The starting design was a 92-residue minibinder that laid two helices and their connecting loop against a bacterial antitoxin.

Target sequence: MDSYKKIIKIDSSKRFGKPCIRDTRISVYDVLAWLAKDMSKEKIIEDFPELTEEDIKACLSFAADREHNIRVA

Starting binder sequence: SNLDPANMGPAELRQYKQDEFEAVLRDRIQIASLLVGILKNARRSGDPDYPLVRAIVAAAAAKFKSVAGHVKDPELKRALLEVIAAMEVQLQ

Computed backbone of the complex, before any changes:
């Protein structure tokens, strides 16, 4: 379930520490927002050729794993 | 924060953990709102990833429902209930 961790990186010197894809400046939130605006995976990659379908899937996997960080007081 | 968790008494530690819980939940609500839109679009377009996105949204809805009673900030509680309702609409 941690397959996204080799793709999604957090670097405090980039994008205020947002989770980004590999060494790019494209954040997980950018990709999720594009998908939510009905951009296809094909269009996203056409616009940002440094991205792959695996990178987009990693953004979804990152979102899925976030529920493990919710702990009640 | 002005307080080091290692130096907190019990009441201060409970409040610190409550604040941390609500900060994390706030981030997850934003992600869930995006996932609702993604799920709606995938269903409409017949995207082969629809079952994957649906499973993610279903798990988030279940988790959010399980923690809703622990939310104390009224604005956060309202936002949480709204996103749960939006997720449930798309899971029908």
């Amino acid at each position: 379930m941690d397959s996204y961790k080799k793709i999604i990186k957090i670097d405090s010197s980039k994008r205020f520490g947002k989770p980004c894809i590999r060494d790019t400046r494209i954040s997980v939130y950018d990709v999720l927002a594009w998908l939510a605006k009905d951009m296809s995976k094909e269009k996203i990659i056409e616009d940002f050729p440094e991205l792959t379908e695996e990178d987009i899937k990693a953004c979804l996997s990152f979102a899925a794993d976030r529920e493990h960080n919710i702990r009640v007081a | 924060s002005n307080l080091d968790p290692a130096n907190m008494g019990p009441a201060e530690l409970r409040q610190y953990k409550q604040d941390e819980f609500e900060a994390v939940l706030r981030d997850r609500i934003q992600i869930a709102s995006l996932l609702v839109g993604i799920l709606k679009n995938a269903r409409r377009s017949g995207d082969p990833d629809y079952p994957l996105v649906r499973a993610i949204v279903a798990a988030a809805a279940a988790k959010f429902k399980s923690v809703a009673g622990h939310v104390k900030d009224p604005e956060l509680k309202r936002a949480l209930l709204e996103v749960i309702a939006a997720m449930e609409v798309q899971l029908q």

All structures and outcomes described here were computed, and no affinity was measured.

Binder helix 1 ran along the target, with F21 against the target's C-terminal I70, R71 and V72, I31 against target Y29, A63 and R66, and L34 and I38 at a hydrophobic patch around target L32. Binder helix 2 met target L60, A64 and the C-terminal tail, while the binder's loop residues D47 and D49 formed salt bridges with target lysines. Each design was made from the best one so far, termed the baseline, and compared with it. All mutations refer to the binder.

With K17V installed in helix 1, the binder was predicted to be inferior. Both lysine and valine lay against A73, the target's last residue, so the contacts did not explain the decline. A long, positively charged side chain may have suited the end of the target chain better than a short, branched one. The starting design remained the baseline.

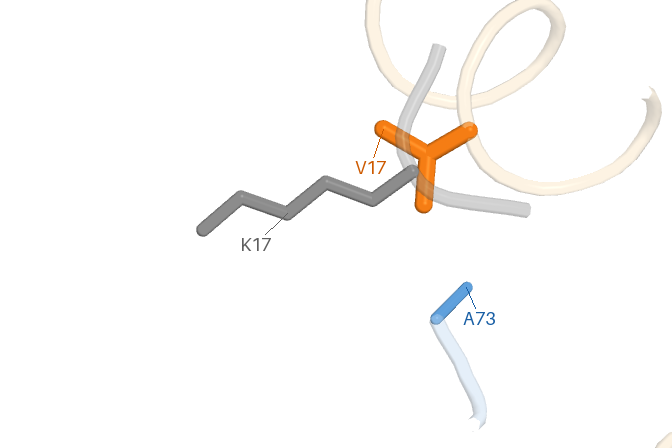
K17V is shown beside target A73, with the old side chain in gray, the new one in orange and target residues in blue. Dashes in these pictures mark polar contacts in a single prediction; only those that persist from model to model count as bonds in the text.

The P48K variant, altered in the loop, was predicted to bind more strongly and became the baseline. Neither proline nor lysine made a persistent contact with the target in this comparison. In helix 1, however, binder I31 gained contact with target E67, and the backbone of binder A32 formed a hydrogen bond to the same glutamate. The benefit may have been indirect, with removal of the rigid proline letting the helices settle differently.

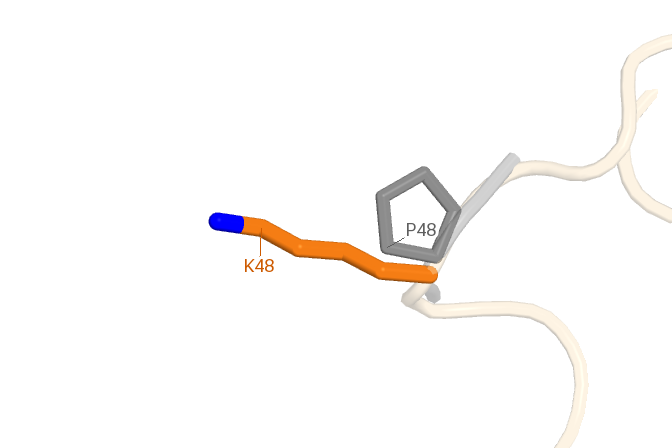
P48K is shown in close-up, with no target residue near enough to be drawn.

With L34M in helix 1 and G69D in helix 2, the modelled binder appeared to hold the target about as tightly. Methionine covered target L32, A33 and A36 as leucine had, consistent with an exchange of similar hydrophobic side chains, and position 69 stayed clear of the target. Binder I31 and A32 lost their contacts with target E67 without evident cost. Neither mutation was retained.

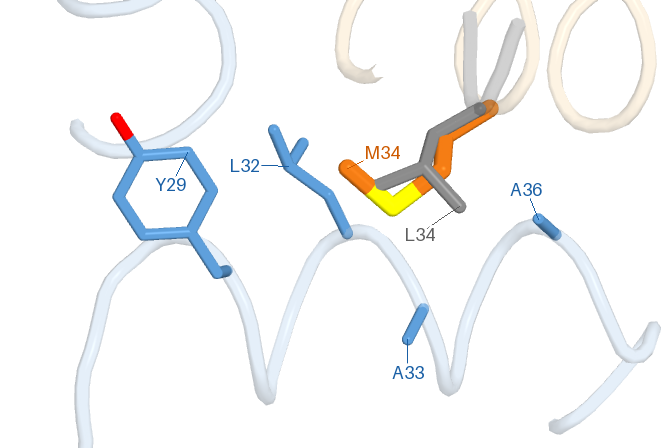
L34M is shown with target Y29, L32, A33 and A36.

Against the baseline, I31A in helix 1 with K63M in helix 2 gave far weaker predicted binding. Isoleucine had rested against target Y29 and E67, whereas alanine only grazed Y29. Methionine contacted target E67 and I70 but could not reproduce the lysine's hydrogen bond to the I70 backbone, and the bond from binder A32 to target E67 also disappeared. Either the lost hydrophobic bulk or the lost polar anchor could have been responsible, and both mutations were discarded.

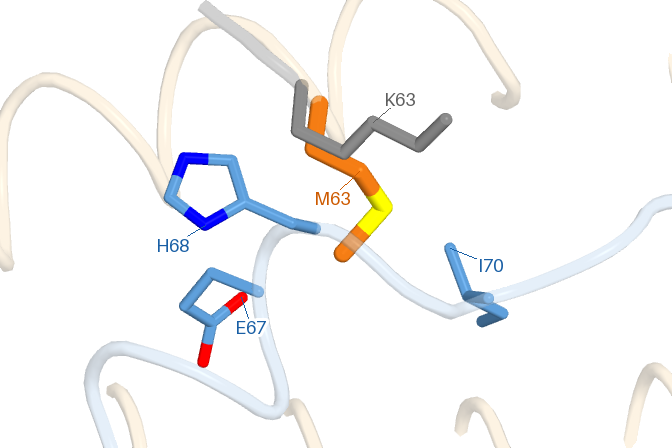
K63M is shown with target E67, H68 and I70.

With L34F installed in helix 1, the binder was expected to be superior, and this design became the baseline. Phenylalanine met the same target residues as leucine, namely L32, A33 and A36. Further along the helix, binder D27 came to rest against target Y29 and binder I31 against target R66. The broad aromatic ring probably covered the hydrophobic patch more fully and helped seat the neighboring turns.

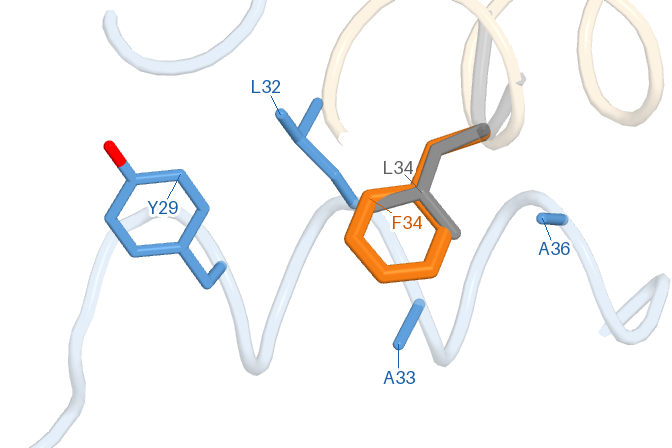
L34F is shown with target Y29, L32, A33 and A36.

The A59K variant was computed to bind about as strongly as the baseline. This helix 2 position had no lasting contact with the target as either alanine or lysine, which probably explained why the added length and charge mattered so little. The mutation was not kept.

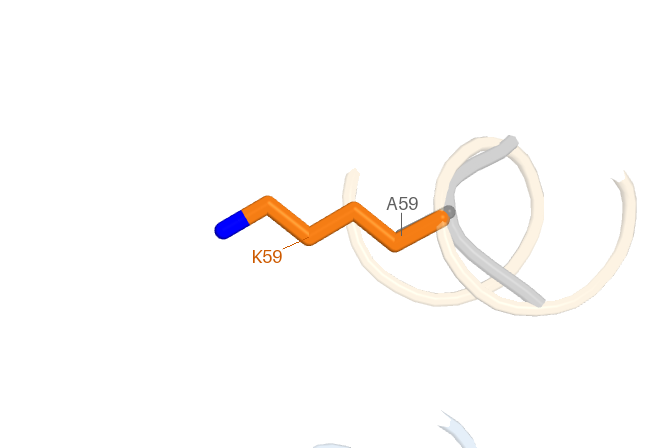
A59K is shown in close-up, with no target residue within drawing range.

With F21W and I38V, both in helix 1, the binder appeared just as tightly bound in the prediction. Tryptophan gave up target I70, kept R71 and V72, reached A73 and donated a hydrogen bond to the R71 backbone. The shorter valine retained target L35 and A36 but lost L32, while binder D27 gained a salt bridge with target R66. Gains and losses may have cancelled, or each may have been small. The baseline was unchanged.

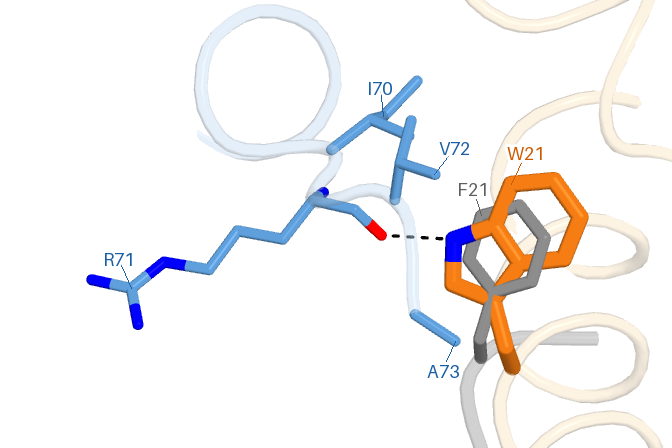
F21W is shown with target I70, R71, V72 and A73.

Relative to the baseline, F34L in helix 1 with I56H in helix 2 was far weaker in predicted binding and was rejected. Leucine retained only target L32, and binder D27, R28 and I31 lost close contacts with target Y29, E67 and R66, respectively. Histidine still met target L60 and A64, but placed a polar ring against these nonpolar side chains. Because F34L merely undid the earlier gain, the size of the drop suggested that I56H added a penalty of its own.

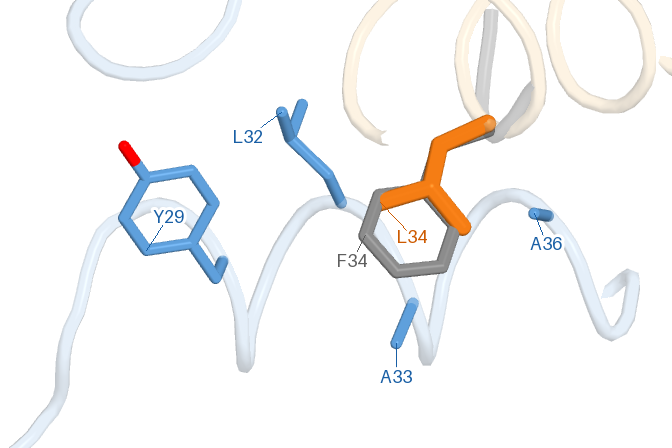
F34L is shown with target Y29, L32, A33 and A36.

With A32T in helix 1 and A60V in helix 2 installed, the binder was predicted to be greatly inferior. Both alanines had bordered target E67, A32 only marginally. Threonine made no stable contact, and valine merely brushed target A63. Binder R28 shifted its hydrogen bond from the backbone of target R66 to that of A63 and lost target E67, while binder I31 lost target R66. Branched side chains may have crowded this region, although their separate effects were unresolved. Both alanines were kept.

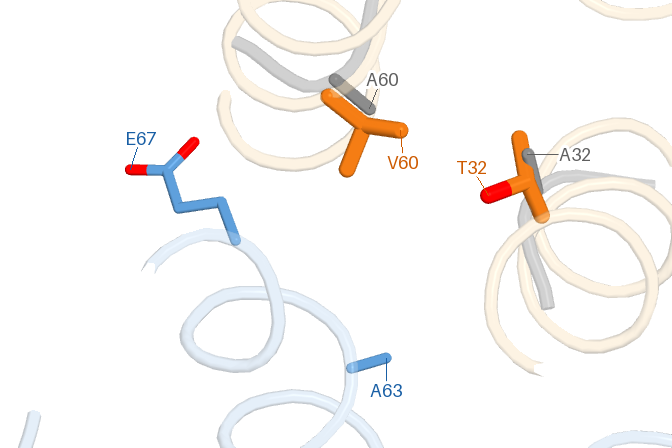
A60V and A32T are shown with target A63 and E67.

The variant carrying F34Y and L35A in helix 1 was expected to bind less strongly and was not pursued. Tyrosine preserved the contacts with target L32, A33 and A36, but alanine no longer reached target A63. Binder D49 and L52 gained contact with target L60, whereas binder I31 and F64 lost target R66 and E67, respectively. A gap left by the leucine or a hydroxyl near the hydrophobic patch could each have contributed.

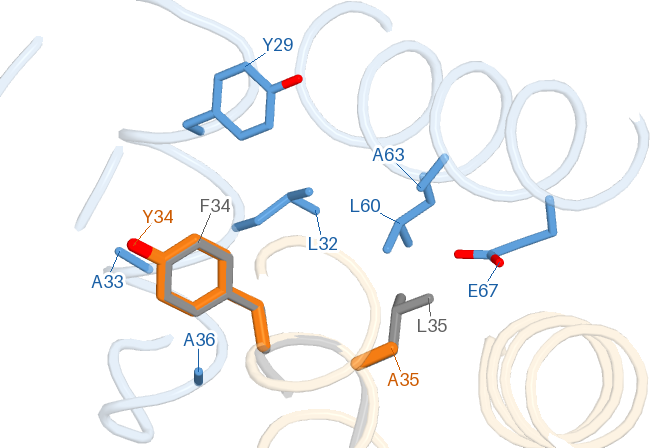
F34Y and L35A are shown with target Y29, L32, A33, A36, L60, A63 and E67.

With G37V in helix 1, the modelled binder appeared to bind far less tightly. Glycine had only skimmed target A36, and valine pressed directly against it. Although binder I31 gained target L32, it lost R66, binder R28 lost target E67, and binder N41 lost its hydrogen bond to the backbone of target L35. The helices probably approached too closely here to accommodate valine, so that one added contact disturbed others on both sides. Glycine was retained.

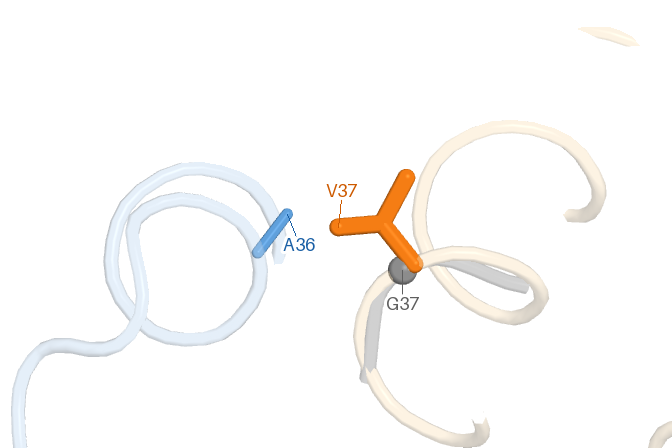
G37V is shown with target A36.

Compared with the baseline, A42F in helix 1 with V67I in helix 2 gave stronger predicted binding, and both were carried forward. Alanine had not engaged the target, whereas phenylalanine reached target L35 and K41. Isoleucine kept the valine's contact with target V72 and added I70, and binder L52 gained target L60. Both mutations plausibly filled spare room with hydrophobic surface, at opposite ends of the interface, but neither was tested alone.

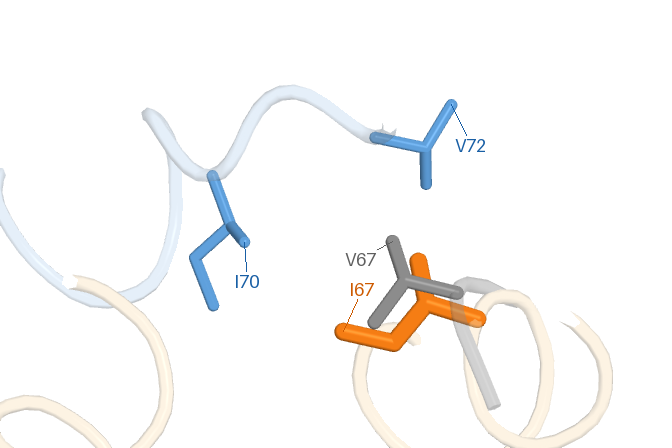
V67I is shown with target I70 and V72.

With D47Y installed in the loop, the binder was computed to be inferior. Aspartate had formed a salt bridge with target K41, whereas tyrosine made only glancing contact with target S40, K41 and E42. Binder F42 also lost target K41, and binder D27 no longer rested against target Y29. Regaining the hydrogen bond from binder A32 to target E67 did not compensate, suggesting that the charge pair mattered. Aspartate stayed in the baseline.

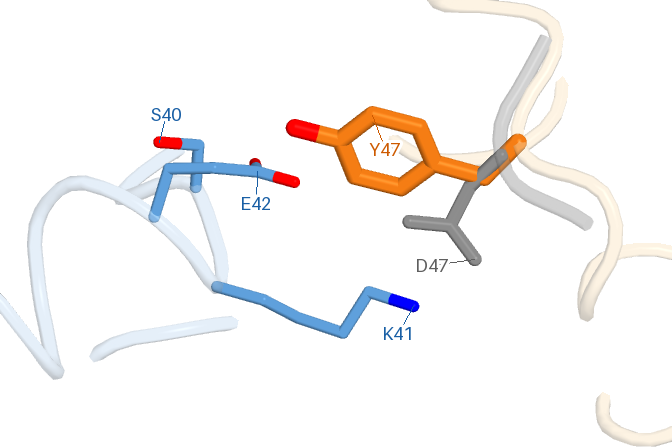
D47Y is shown with target S40, K41 and E42.

The K17R variant was predicted to bind about as strongly and was not adopted. Arginine lay against target A73 as lysine had, and binder L52 lost target L60 with little consequence. Together with the valine result, this supported a preference for a long, basic side chain at this helix 1 position.

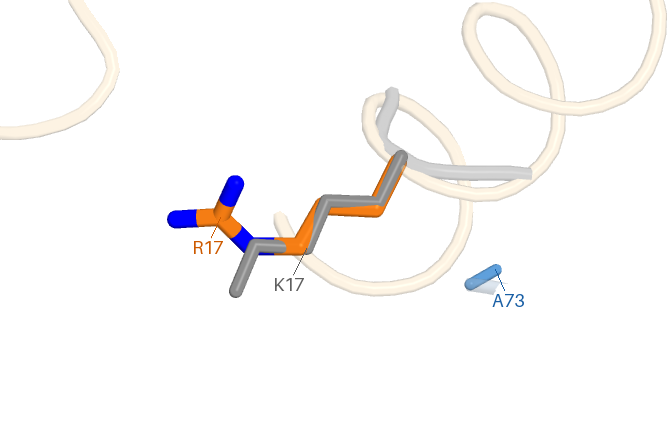
K17R is shown with target A73.

With R44K, near the end of helix 1, the binder appeared to bind just as tightly in the model. Arginine had formed a salt bridge with target D38, whereas lysine found no regular partner. That bridge therefore seemed dispensable, perhaps because water competes effectively for charges at the rim of an interface. The baseline kept its arginine.

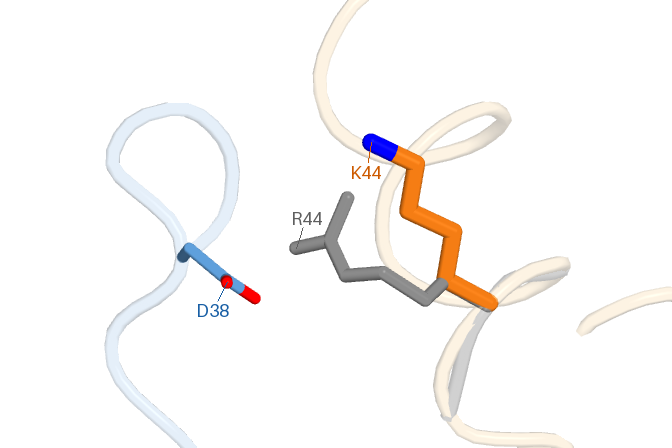
R44K is shown with target D38.

Set against the baseline, V53F in helix 2 was far weaker in predicted binding and was discarded. Both side chains contacted target L60, but with phenylalanine, binder D49 lay near the like-charged target E53. Binder D27 lost its hydrogen bond and other contact with target Y29, and binder I31 lost target A63. These distant changes suggested that the ring was too large for the site and displaced the binder.

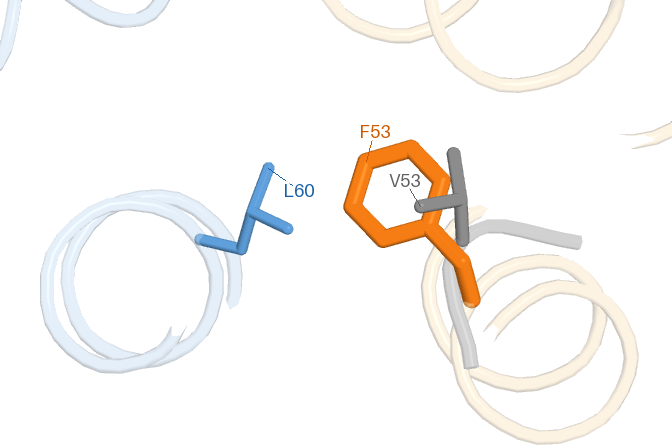
V53F is shown with target L60.

With L35Y installed in helix 1, the binder was expected to be equivalent. Tyrosine kept the contact with target A63 and extended to E67, forming a hydrogen bond. Binder R28 gained a salt bridge with target E67, binder N41 a hydrogen bond to the target M39 backbone, and binder F42 a contact with target L60. However, binder Q18 lost target A73, and binder F21 lost target I70 and R71. Losses at the tail apparently offset the gains, and leucine was kept.

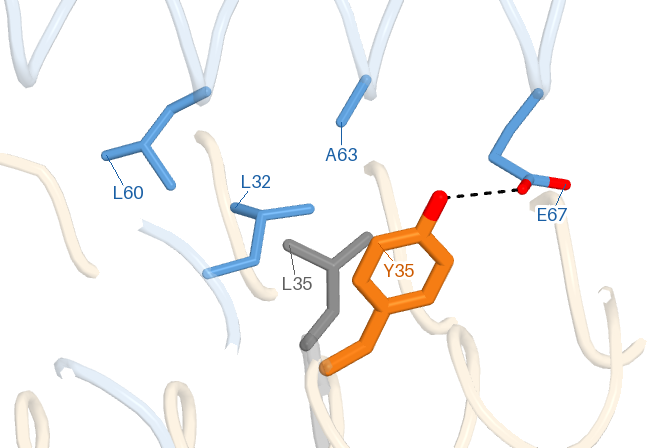
L35Y is shown with target L32, L60, A63 and E67.

The K48P variant, which restored the original loop residue, was computed to bind about as strongly. In this baseline, lysine formed a salt bridge with target E53 but also lay near the like-charged target K41, and proline had neither interaction. Attraction and repulsion may have roughly balanced. The earlier advantage of lysine thus seemed to depend on the surrounding sequence, although it remained in the baseline.

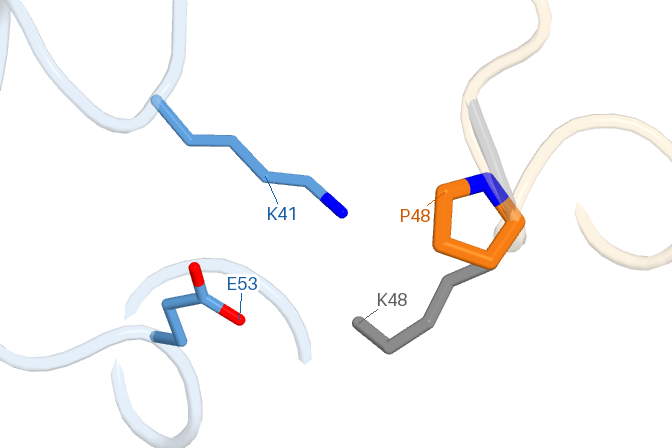
K48P is shown with target K41 and E53.

With A32P in helix 1, the modelled binder appeared to bind less tightly, and the mutation was not retained. Proline contacted target E67 more fully than alanine, and binder I38, N41 and D47 added contacts with target L60, M39 and K41, respectively. However, binder D27 lost target Y29 entirely, and binder R28 lost target E67. Lacking a backbone amide hydrogen, proline probably distorted the helix and moved the preceding turn.

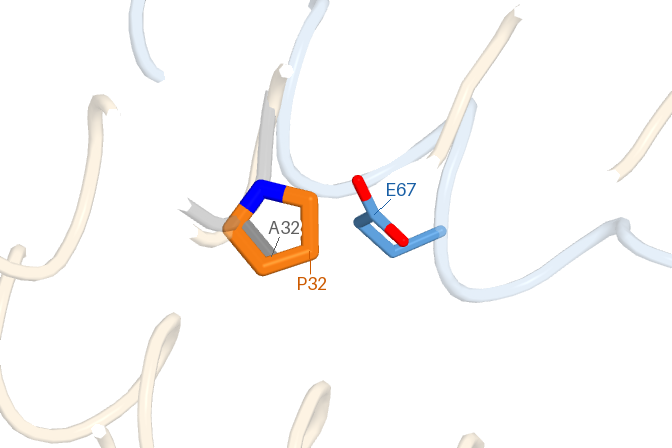
A32P is shown with target E67.

The best design overall carried L34F, A42F, P48K and V67I. It was predicted to bind far better than the starting design, and its interface was modelled with confidence.

Final binder sequence: SNLDPANMGPAELRQYKQDEFEAVLRDRIQIASFLVGILKNFRRSGDKDYPLVRAIVAAAAAKFKSIAGHVKDPELKRALLEVIAAMEVQLQ

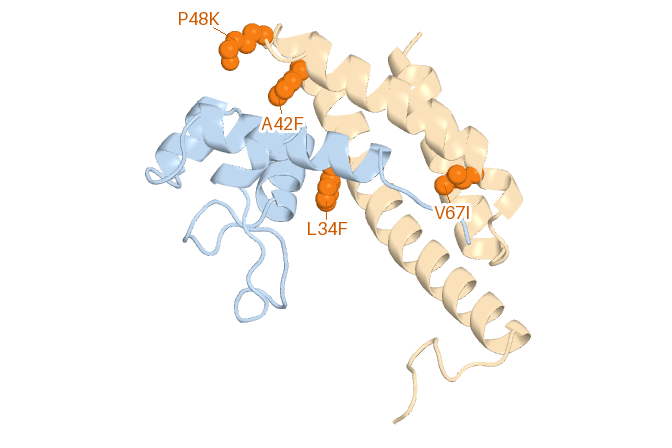
The final complex is shown with the target in pale blue, the binder in pale orange and the side chains that differ from the start as orange spheres.

Overall, the predictions favored hydrophobic side chains sized to the available space. The clearest preference was for binder F34 over target L32, A33 and A36, with glycine at binder position 37 and valine at 53. Binder F42 and I67 helped as a pair, and an aromatic residue at binder position 21 lay along the target's tail. Evidence from paired mutations also supported keeping binder I31, L35 and I56 as hydrophobic contacts, and A32 and A60 small.

Among polar residues, the predictions favored binder D47 opposite target K41, a long basic residue at binder position 17 and, less certainly, binder K63 bonded to the target I70 backbone. Binder positions 44, 59 and 69 tolerated the changes tried, as did 48 in the final sequence. They disfavored added bulk at binder positions 37 and 53, proline within helix 1, and mutations that gained a local contact while pulling binder D27, R28 and I31 away from target Y29, R66 and E67.